The target, a YolD-like family protein from Paenibacillaceae: MKMMNVAKRPERDESDLEELGDKLGEAKHERSEMLLTVWGKSEVIRGRIVELDANTRKVHVTQFGGEMVKIPFMDIMRAENSGA

The starting binder, a nanobody of 125 residues: QVQLQESGGGLVQPGGSLRLSCAASGFTFSKYFMSWVRQAPGEGREWVSYIRKDETYIYYADSVKGRFTIARDNVKNTLYLLMDSLKSDDTAVYYCARATDLAALFGGGGPSTVWGQGTQVTVSS

Predicted starting complex, target first:
């Protein structure tokens, strides 16, 4: 029985998703650099939020060096300002 | 009962303007994301704009940026879409939608998303 080779993304409660949306929206408005913990990735993604695209359901992030990545909103498990 | 009622659609010439309204009842309007979604004949839904409960973040699809303005009045429980410089490509049924969070707003929430009946906007010369 090969039952544990792919873990499911944890369920998200509504208050956590609301808080995530608030942080990402504020970060886009303020052009703040964020550290994003993404489901299925071992490395944190660091960058600035360019857009929260409702049509693709992805968050567009510009990384160091100008590379853009598009991350499914539901895969973002944590967002933090990159801070001092 | 949660209800959303759109109004203000109609026939307008290219370059014209319309104001859509969405009257909300049966819930605490100020606690929810609100959006305008449109659907043209034979096409999928397009999220035109959404606005966060406290108005700190607003999204516009690229196709409408600079032409459309979303607004909400949390006292009157009303959502608005001001449409300027209308084009034939804007012809669609426009729906008001309520979502509890971005996952529901992005179309991920099943019964938590509430839709109005829609109002037709037709842009034709």
């Amino acid at each position: 029985m090969k039952m544990m080779n792919v873990a499911k993304r944890p369920e998200r409660d509504e208050s956590d998703l609301e808080e995530l949306g608030d942080k990402l929206g504020e970060a886009k408005h303020e052009r703040s650099e964020m550290l994003l913990t993404v489901w299925g990735k071992s490395e944190v993604i660091r960058g600035r939020i360019v857009e929260l695209d409702a049509n693709t359901r992805k968050v567009h992030v510009t990384q160091f060096g100008g590379e853009m990545v598009k991350i499914p909103f539901m895969d973002i498990m944590r967002a933090e300002n990159s801070g001092a | 009962q949660v209800q959303l009622q759109e109004s203000g659609g109609g026939l307008v010439q290219p370059g014209g303007s319309l104001r859509l309204s969405c009257a909300a009842s049966g819930f605490t309007f100020s606690k929810y994301f609100m959006s305008w979604v449109r659907q043209a004949p034979g096409e999928g839904r397009e999220w035109v704009s959404y606005i966060r409960k406290d108005e700190t973040y607003i999204y516009y699809a690229d196709s409408v940026k600079g032409r459309f303005t979303i607004a909400r009045d949390n006292v009157k429980n009303t959502l608005y879409l001001l449409m300027d410089s209308l084009k034939s490509d804007d012809t669609a049924v426009y729906y008001c939608a309520r979502a509890t969070d971005l996952a529901a707003l992005f179309g991920g929430g099943g019964p938590s998303t509430v839709w109005g009946q829609g109002t037709q906007v037709t842009v034709s010369s």

The site combined helical residues of the target, including Leu17, Gly21, Gly25 and Phe73, with a stretch of strand and loop from Glu51 to Arg57. The nanobody's framework residues Trp47 and Lys65 met this stretch, as did Tyr50, Tyr57 and Tyr59 of CDR2. Its Arg52 and Lys53 formed salt bridges with target Asp22 and Glu18, respectively, while CDR3 covered a nonpolar patch around target Leu52 and Phe73.

Residues are numbered sequentially along each chain, not by an antibody scheme. All structures and effects on binding were computed estimates, not measurements. Each mutant was made from and compared with the best design so far, called the reference.

The substitution A103I enlarged a CDR3 alanine that only grazed target Leu17, Phe73 and Met74. Relative to the reference, predicted binding was essentially unchanged. Isoleucine settled against Leu17 and Phe73, and binder Thr56 met target His29, but the salt bridge to Glu18 and packing against Asp22 were lost. Gains and losses may have cancelled, and alanine was retained.

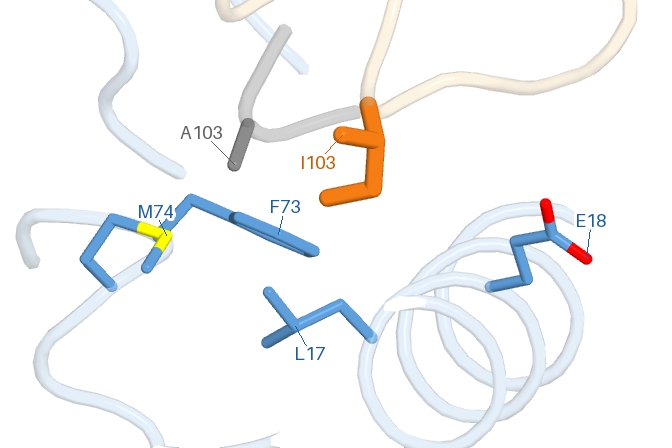
A103I near target Leu17, Glu18, Phe73 and Met74, with the old side chain gray, the new one orange and target residues blue. In every panel, a dashed line is a polar contact in that particular model; the text counts only contacts that most of the models share.

Y59L replaced a CDR2 tyrosine that lay along target Glu51 to Ala54 and hydrogen-bonded to Asp53 and Asn55. The mutant was expected to bind far less avidly than the reference and was discarded. It could not be placed reliably on the target, so its contacts were unknown. Leucine lacks both the broad ring and the hydroxyl, and either loss could have mattered.

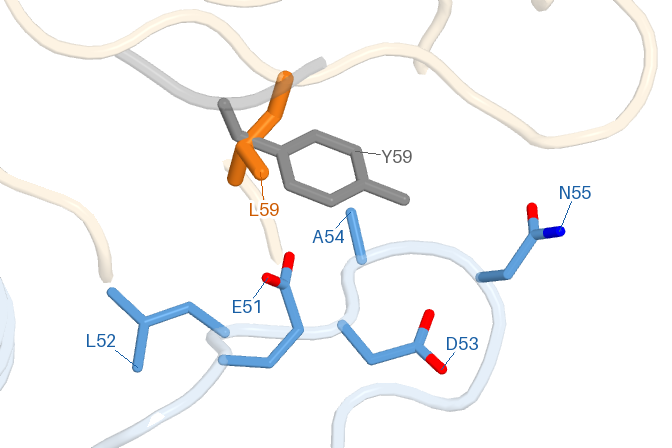
Y59L beside target Glu51, Leu52, Asp53, Ala54 and Asn55.

Y57L altered a nearby CDR2 tyrosine, which rested on target Gly25, Lys28 and Leu52 and hydrogen-bonded to Glu51. The predicted effect was much weaker binding, and tyrosine stayed. No dependable binding arrangement emerged. In this reference, the tyrosine's reach from helix to strand may have helped to orient the nanobody.

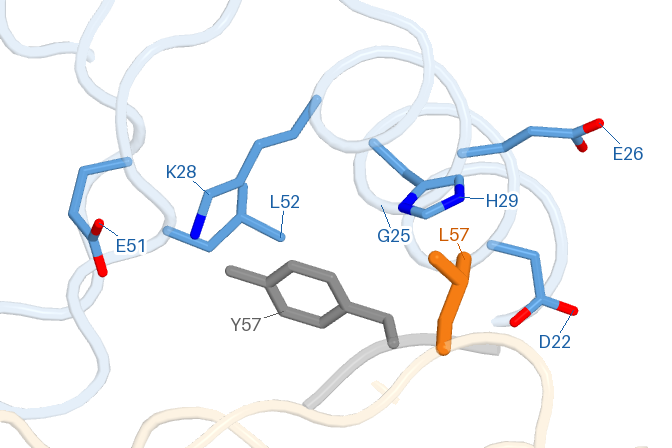
Y57L among target residues including Gly25, Lys28, Glu51 and Leu52.

D101N neutralized a CDR3 aspartate that sat near the like charge of target Glu14. Modelled binding remained about level with the reference, which was kept. Asparagine leaned on target Glu18, while packing against Asp22 and the backbone hydrogen bond from binder Phe106 to target Arg57 disappeared. Any relief of repulsion may have been offset by these losses.

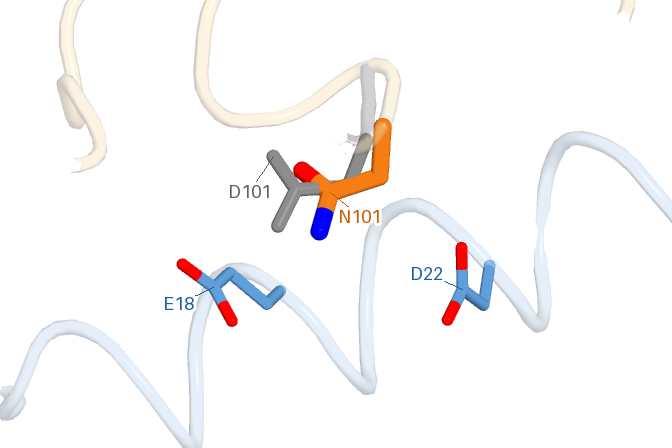
D101N near target Glu18 and Asp22, with the old binder superposed on the new pose.

G107S added a small polar side chain to a CDR3 glycine that brushed target Arg57. This mutant was predicted to bind about as avidly as the reference and was not adopted. Serine engaged Arg57 no more closely. The hydrogen bond from binder Phe106 was again lost, suggesting that it contributed little.

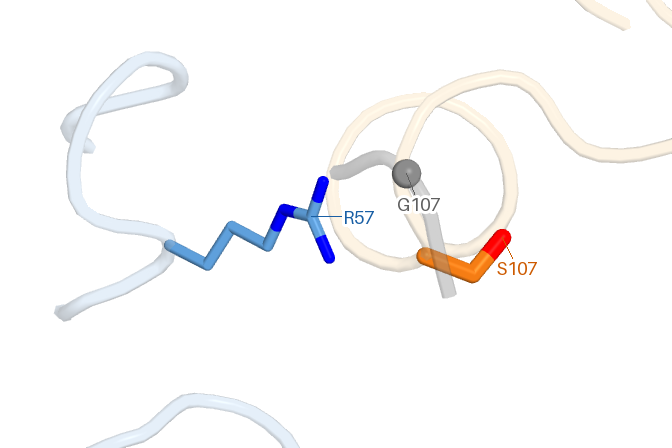
G107S beside target Arg57.

L102M put a longer, more flexible chain in place of a CDR3 leucine that contacted target Gly21 and Phe73. The computed effect was neither stronger nor weaker binding, so leucine remained. Methionine kept Gly21 and exchanged Phe73 for target Leu52. Elsewhere, contact with target His29 appeared, while the Asp22 packing and Arg57 hydrogen bond dropped away. One nonpolar contact apparently served about as well as another.

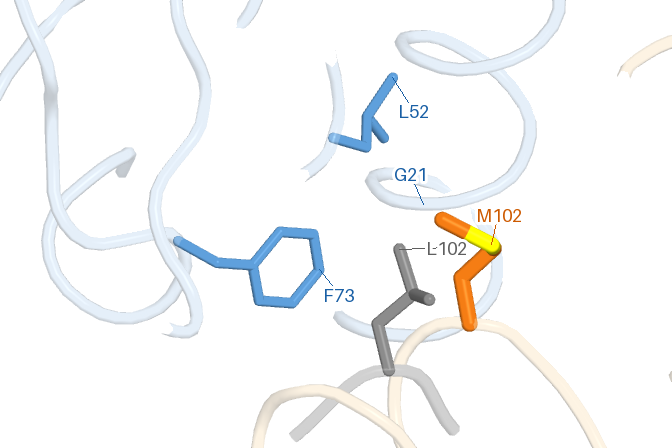
L102M with target Gly21, Leu52 and Phe73.

Y59R introduced a positive charge in place of the CDR2 tyrosine that covered target Glu51 to Ala54 and bonded to Asp53 and Asn55. Predicted binding deteriorated sharply relative to the reference, and the mutant was dropped. There was no trustworthy pose to inspect. Although arginine might seem suited to the acidic residues nearby, its failure alongside leucine suggested a need for tyrosine's particular shape and hydrogen-bonding geometry.

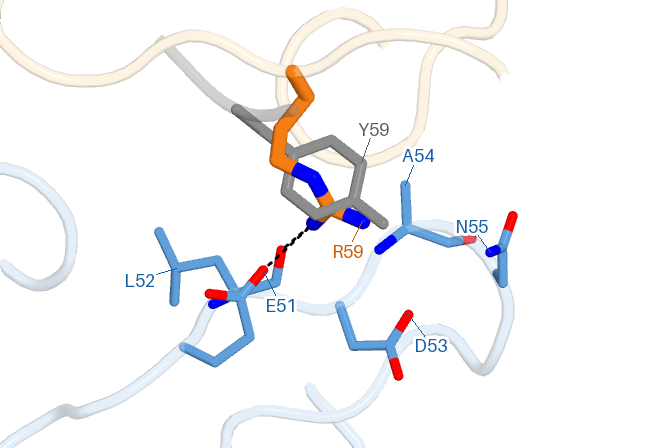
Y59R beside target Glu51, Leu52, Asp53, Ala54 and Asn55.

L102V shortened the CDR3 leucine lying against target Gly21 and Phe73. The mutant was expected to bind about as well as the reference, which stood. Valine held only Gly21, and binder Asp101 no longer sat near target Glu14. Together with the methionine result, this implied some latitude in the size of the nonpolar side chain here.

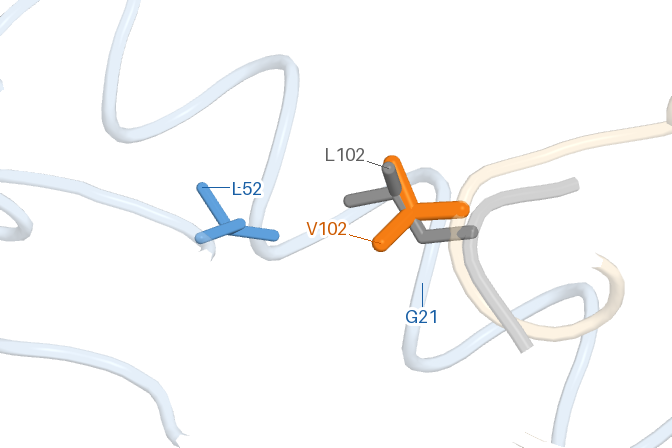
L102V near target Gly21 and Leu52, with the old binder superposed on the new pose.

G107A added a methyl group to the CDR3 glycine at the edge of target Arg57. The predicted effect on binding was negligible, and glycine was kept. Alanine likewise only skimmed Arg57. Contact with target His29 and separation from the like charge of Glu14 may have balanced the loss of the Asp22 packing and Glu18 salt bridge.

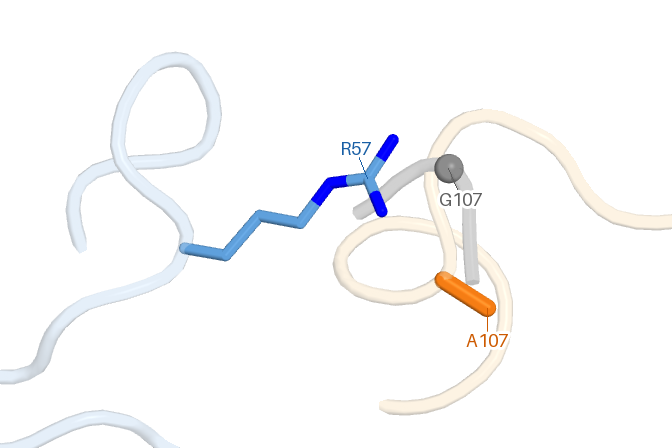
G107A beside target Arg57.

L105I moved the branch point of a CDR3 leucine that had no consistent contact with the target. Predicted binding improved, and the mutant became the reference. Isoleucine made only a glancing contact with target Ala54, too little to explain the gain. Branching next to the backbone restricts local conformation, so an effect on the shape of the loop was possible.

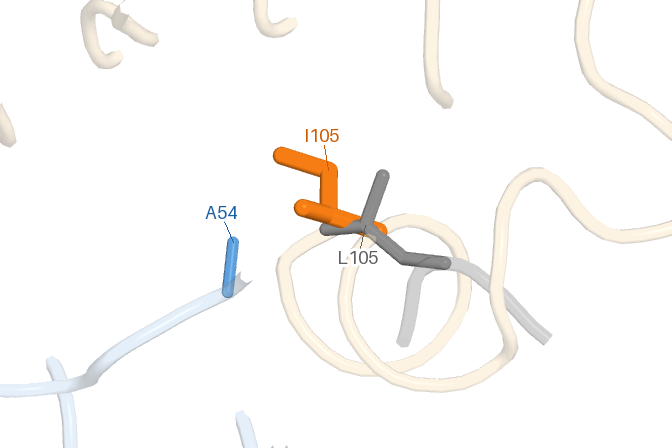
L105I beside target Ala54.

F106L, made with Ile105 in place, removed a CDR3 aromatic ring that pressed against target Leu52, Asp53, Arg57 and Phe73. The mutant was expected to bind more avidly than the reference and replaced it. Leucine retained the nonpolar partners, Leu52 and Phe73, and gave up the charged ones. The smaller side chain perhaps fitted the hydrophobic patch without crowding its polar rim.

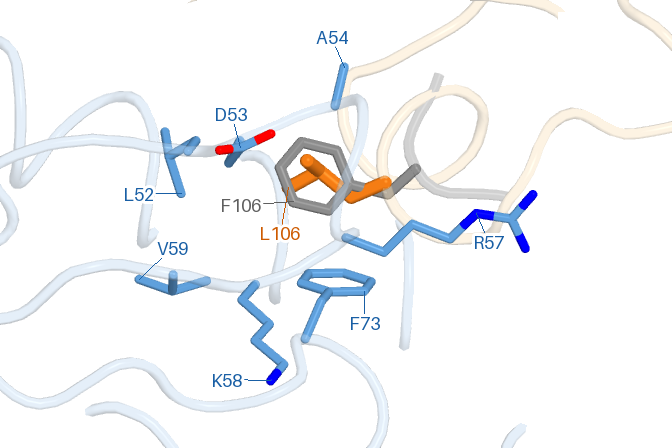
F106L among target residues including Leu52, Asp53, Arg57 and Phe73.

G108N placed an amide side chain on another CDR3 glycine in faint contact with target Arg57. Binding was computed to be neither stronger nor weaker, and the substitution was left out. Asparagine stayed at the fringe of Arg57, although the backbone of binder Gly107 gained a hydrogen bond to that residue. Such a bond may do little more than replace one to water.

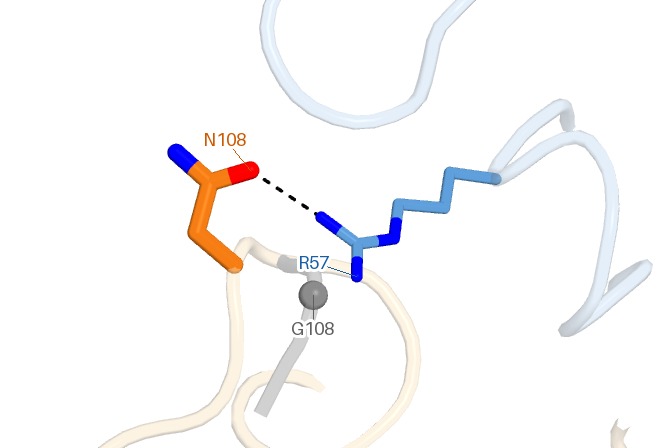
G108N beside target Arg57.

I105V trimmed a carbon from the CDR3 isoleucine, which in the current reference sat snugly against target Ala54. Predicted binding deteriorated, so isoleucine was retained. Valine scarcely reached Ala54. Because valine shares isoleucine's branching and leucine shares its size, the position appeared to benefit from both features together.

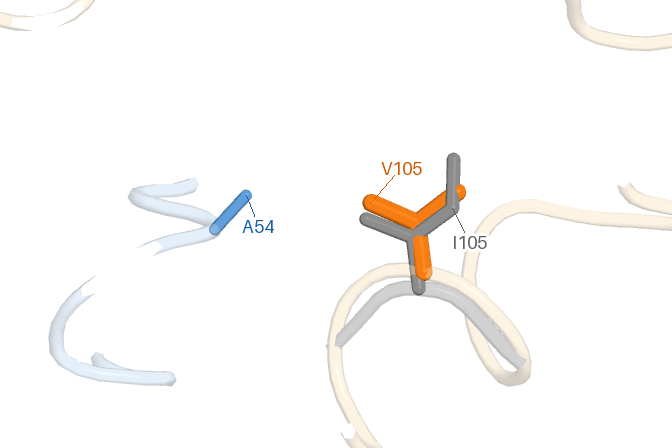
I105V beside target Ala54.

Y57L was now made in the reference carrying Ile105 and Leu106, where the CDR2 tyrosine contacted target Gly25 and Leu52. This mutant was predicted to bind far more avidly and became the new reference. Leucine lay against target Lys28 and Leu52, and binder Arg52 gained a salt bridge to target Glu26.

The same substitution had been strongly unfavorable in the starting design. By this stage, however, the tyrosine no longer hydrogen-bonded to target Glu51, so there may have been less to lose. The CDR3 substitutions had plausibly shifted the seating of the nanobody, allowing a smaller residue here to bring CDR2 into better register with the helix.

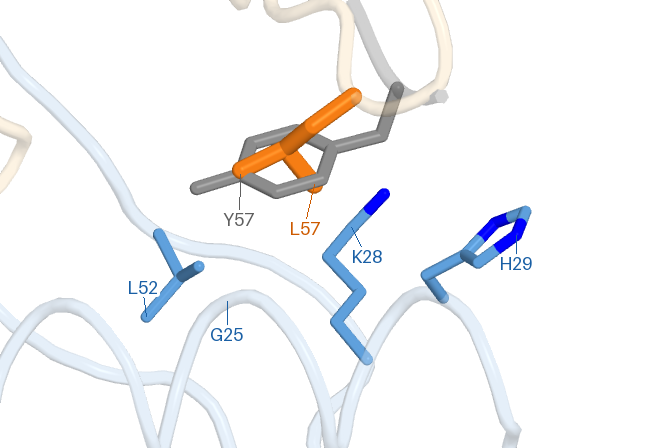
Y57L with target Gly25, Lys28, His29 and Leu52.

G107A was revisited with Leu57 in place, the CDR3 glycine still just brushing target Arg57. The modelled effect was no appreciable change in binding, and the reference was kept. Alanine lightly touched target Arg57 and Met74, probably burying too little surface to matter.

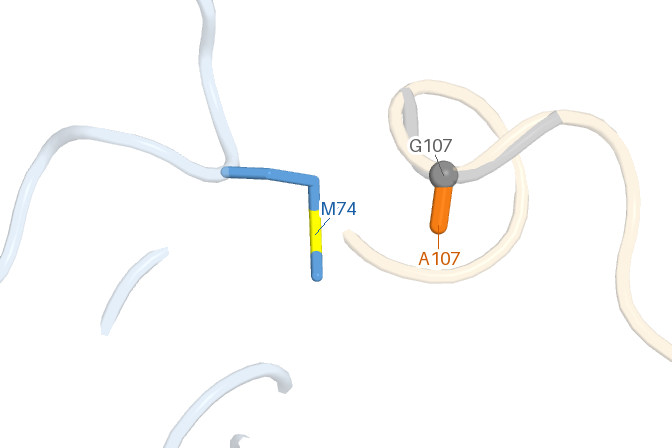
G107A beside target Met74.

G108V gave a branched nonpolar side chain to the adjacent glycine, also in marginal contact with target Arg57. Predicted binding persisted at about the level of the reference, and glycine stayed. Valine grazed target Arg57 and Met74, while binder Ile105 regained close contact with target Ala54. As with asparagine, the side chain seemed too peripheral to contribute.

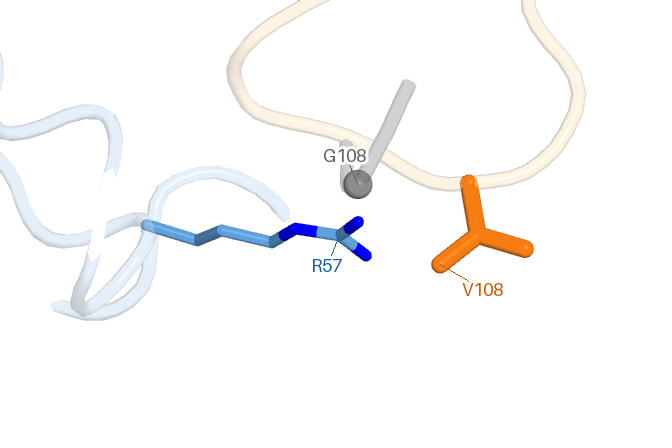
G108V near target Arg57, with the old binder superposed on the new pose.

D101N was repeated in a setting where the CDR3 aspartate lay against target Glu18, despite their like charges. The mutant was expected to bind about as avidly as the reference and was not carried forward. Asparagine preserved the contact without the charge. Two neutral outcomes suggested that repulsion here was cheap, perhaps because water screened it.

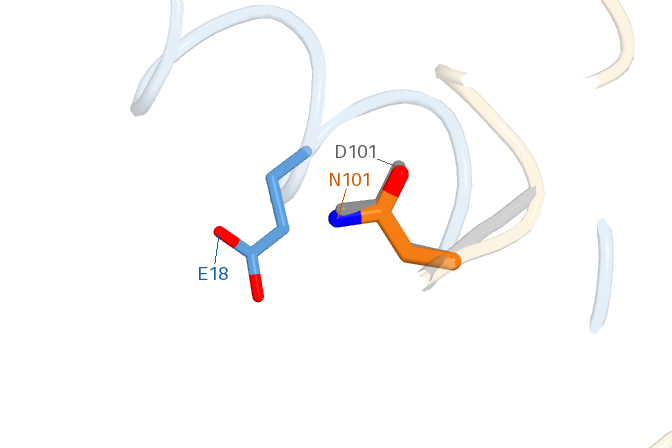
D101N beside target Glu18.

The best design overall carried Y57L, L105I and F106L: QVQLQESGGGLVQPGGSLRLSCAASGFTFSKYFMSWVRQAPGEGREWVSYIRKDETLIYYADSVKGRFTIARDNVKNTLYLLMDSLKSDDTAVYYCARATDLAAILGGGGPSTVWGQGTQVTVSS

Its interface was modelled with confidence, and its predicted binding was far better than that of the starting nanobody.

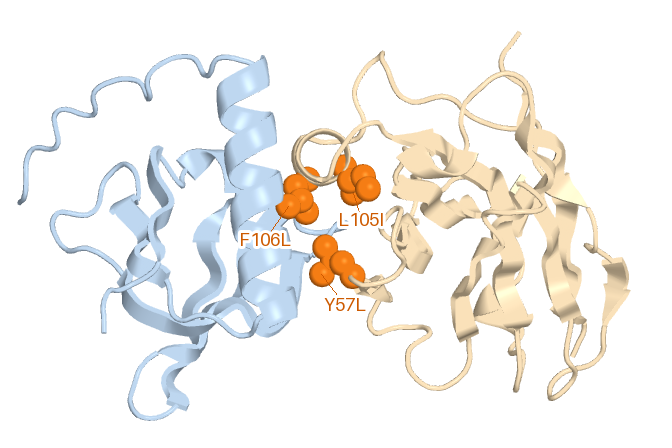
The whole final complex, with the target pale blue, the binder pale orange and the side chains that differ from the start shown as orange spheres.

The predictions favored a binder that met the target's Glu51 to Asn55 stretch with aromatic rings and hydrogen bonds. Binder Tyr59 was central, and neither leucine nor arginine could stand in for it. Binder Trp47, Tyr50 and Lys65 held the same stretch, while Arg52 and Thr56 reached target Glu26 and His29, although none of these positions was varied.

Around target Leu52, Ala54 and Phair73's nonpolar neighborhood, the preference was for medium-sized aliphatic side chains: leucine at binder position 106, isoleucine at 105 and, with those two present, leucine at 57. Positions 102 and 103 tolerated the nonpolar alternatives tried, and nothing was gained by neutralizing Asp101 or building out from Gly107 and Gly108. The changes to avoid, on these predictions, were replacing Tyr59, shortening Ile105 and introducing Leu57 without the accompanying CDR3 substitutions.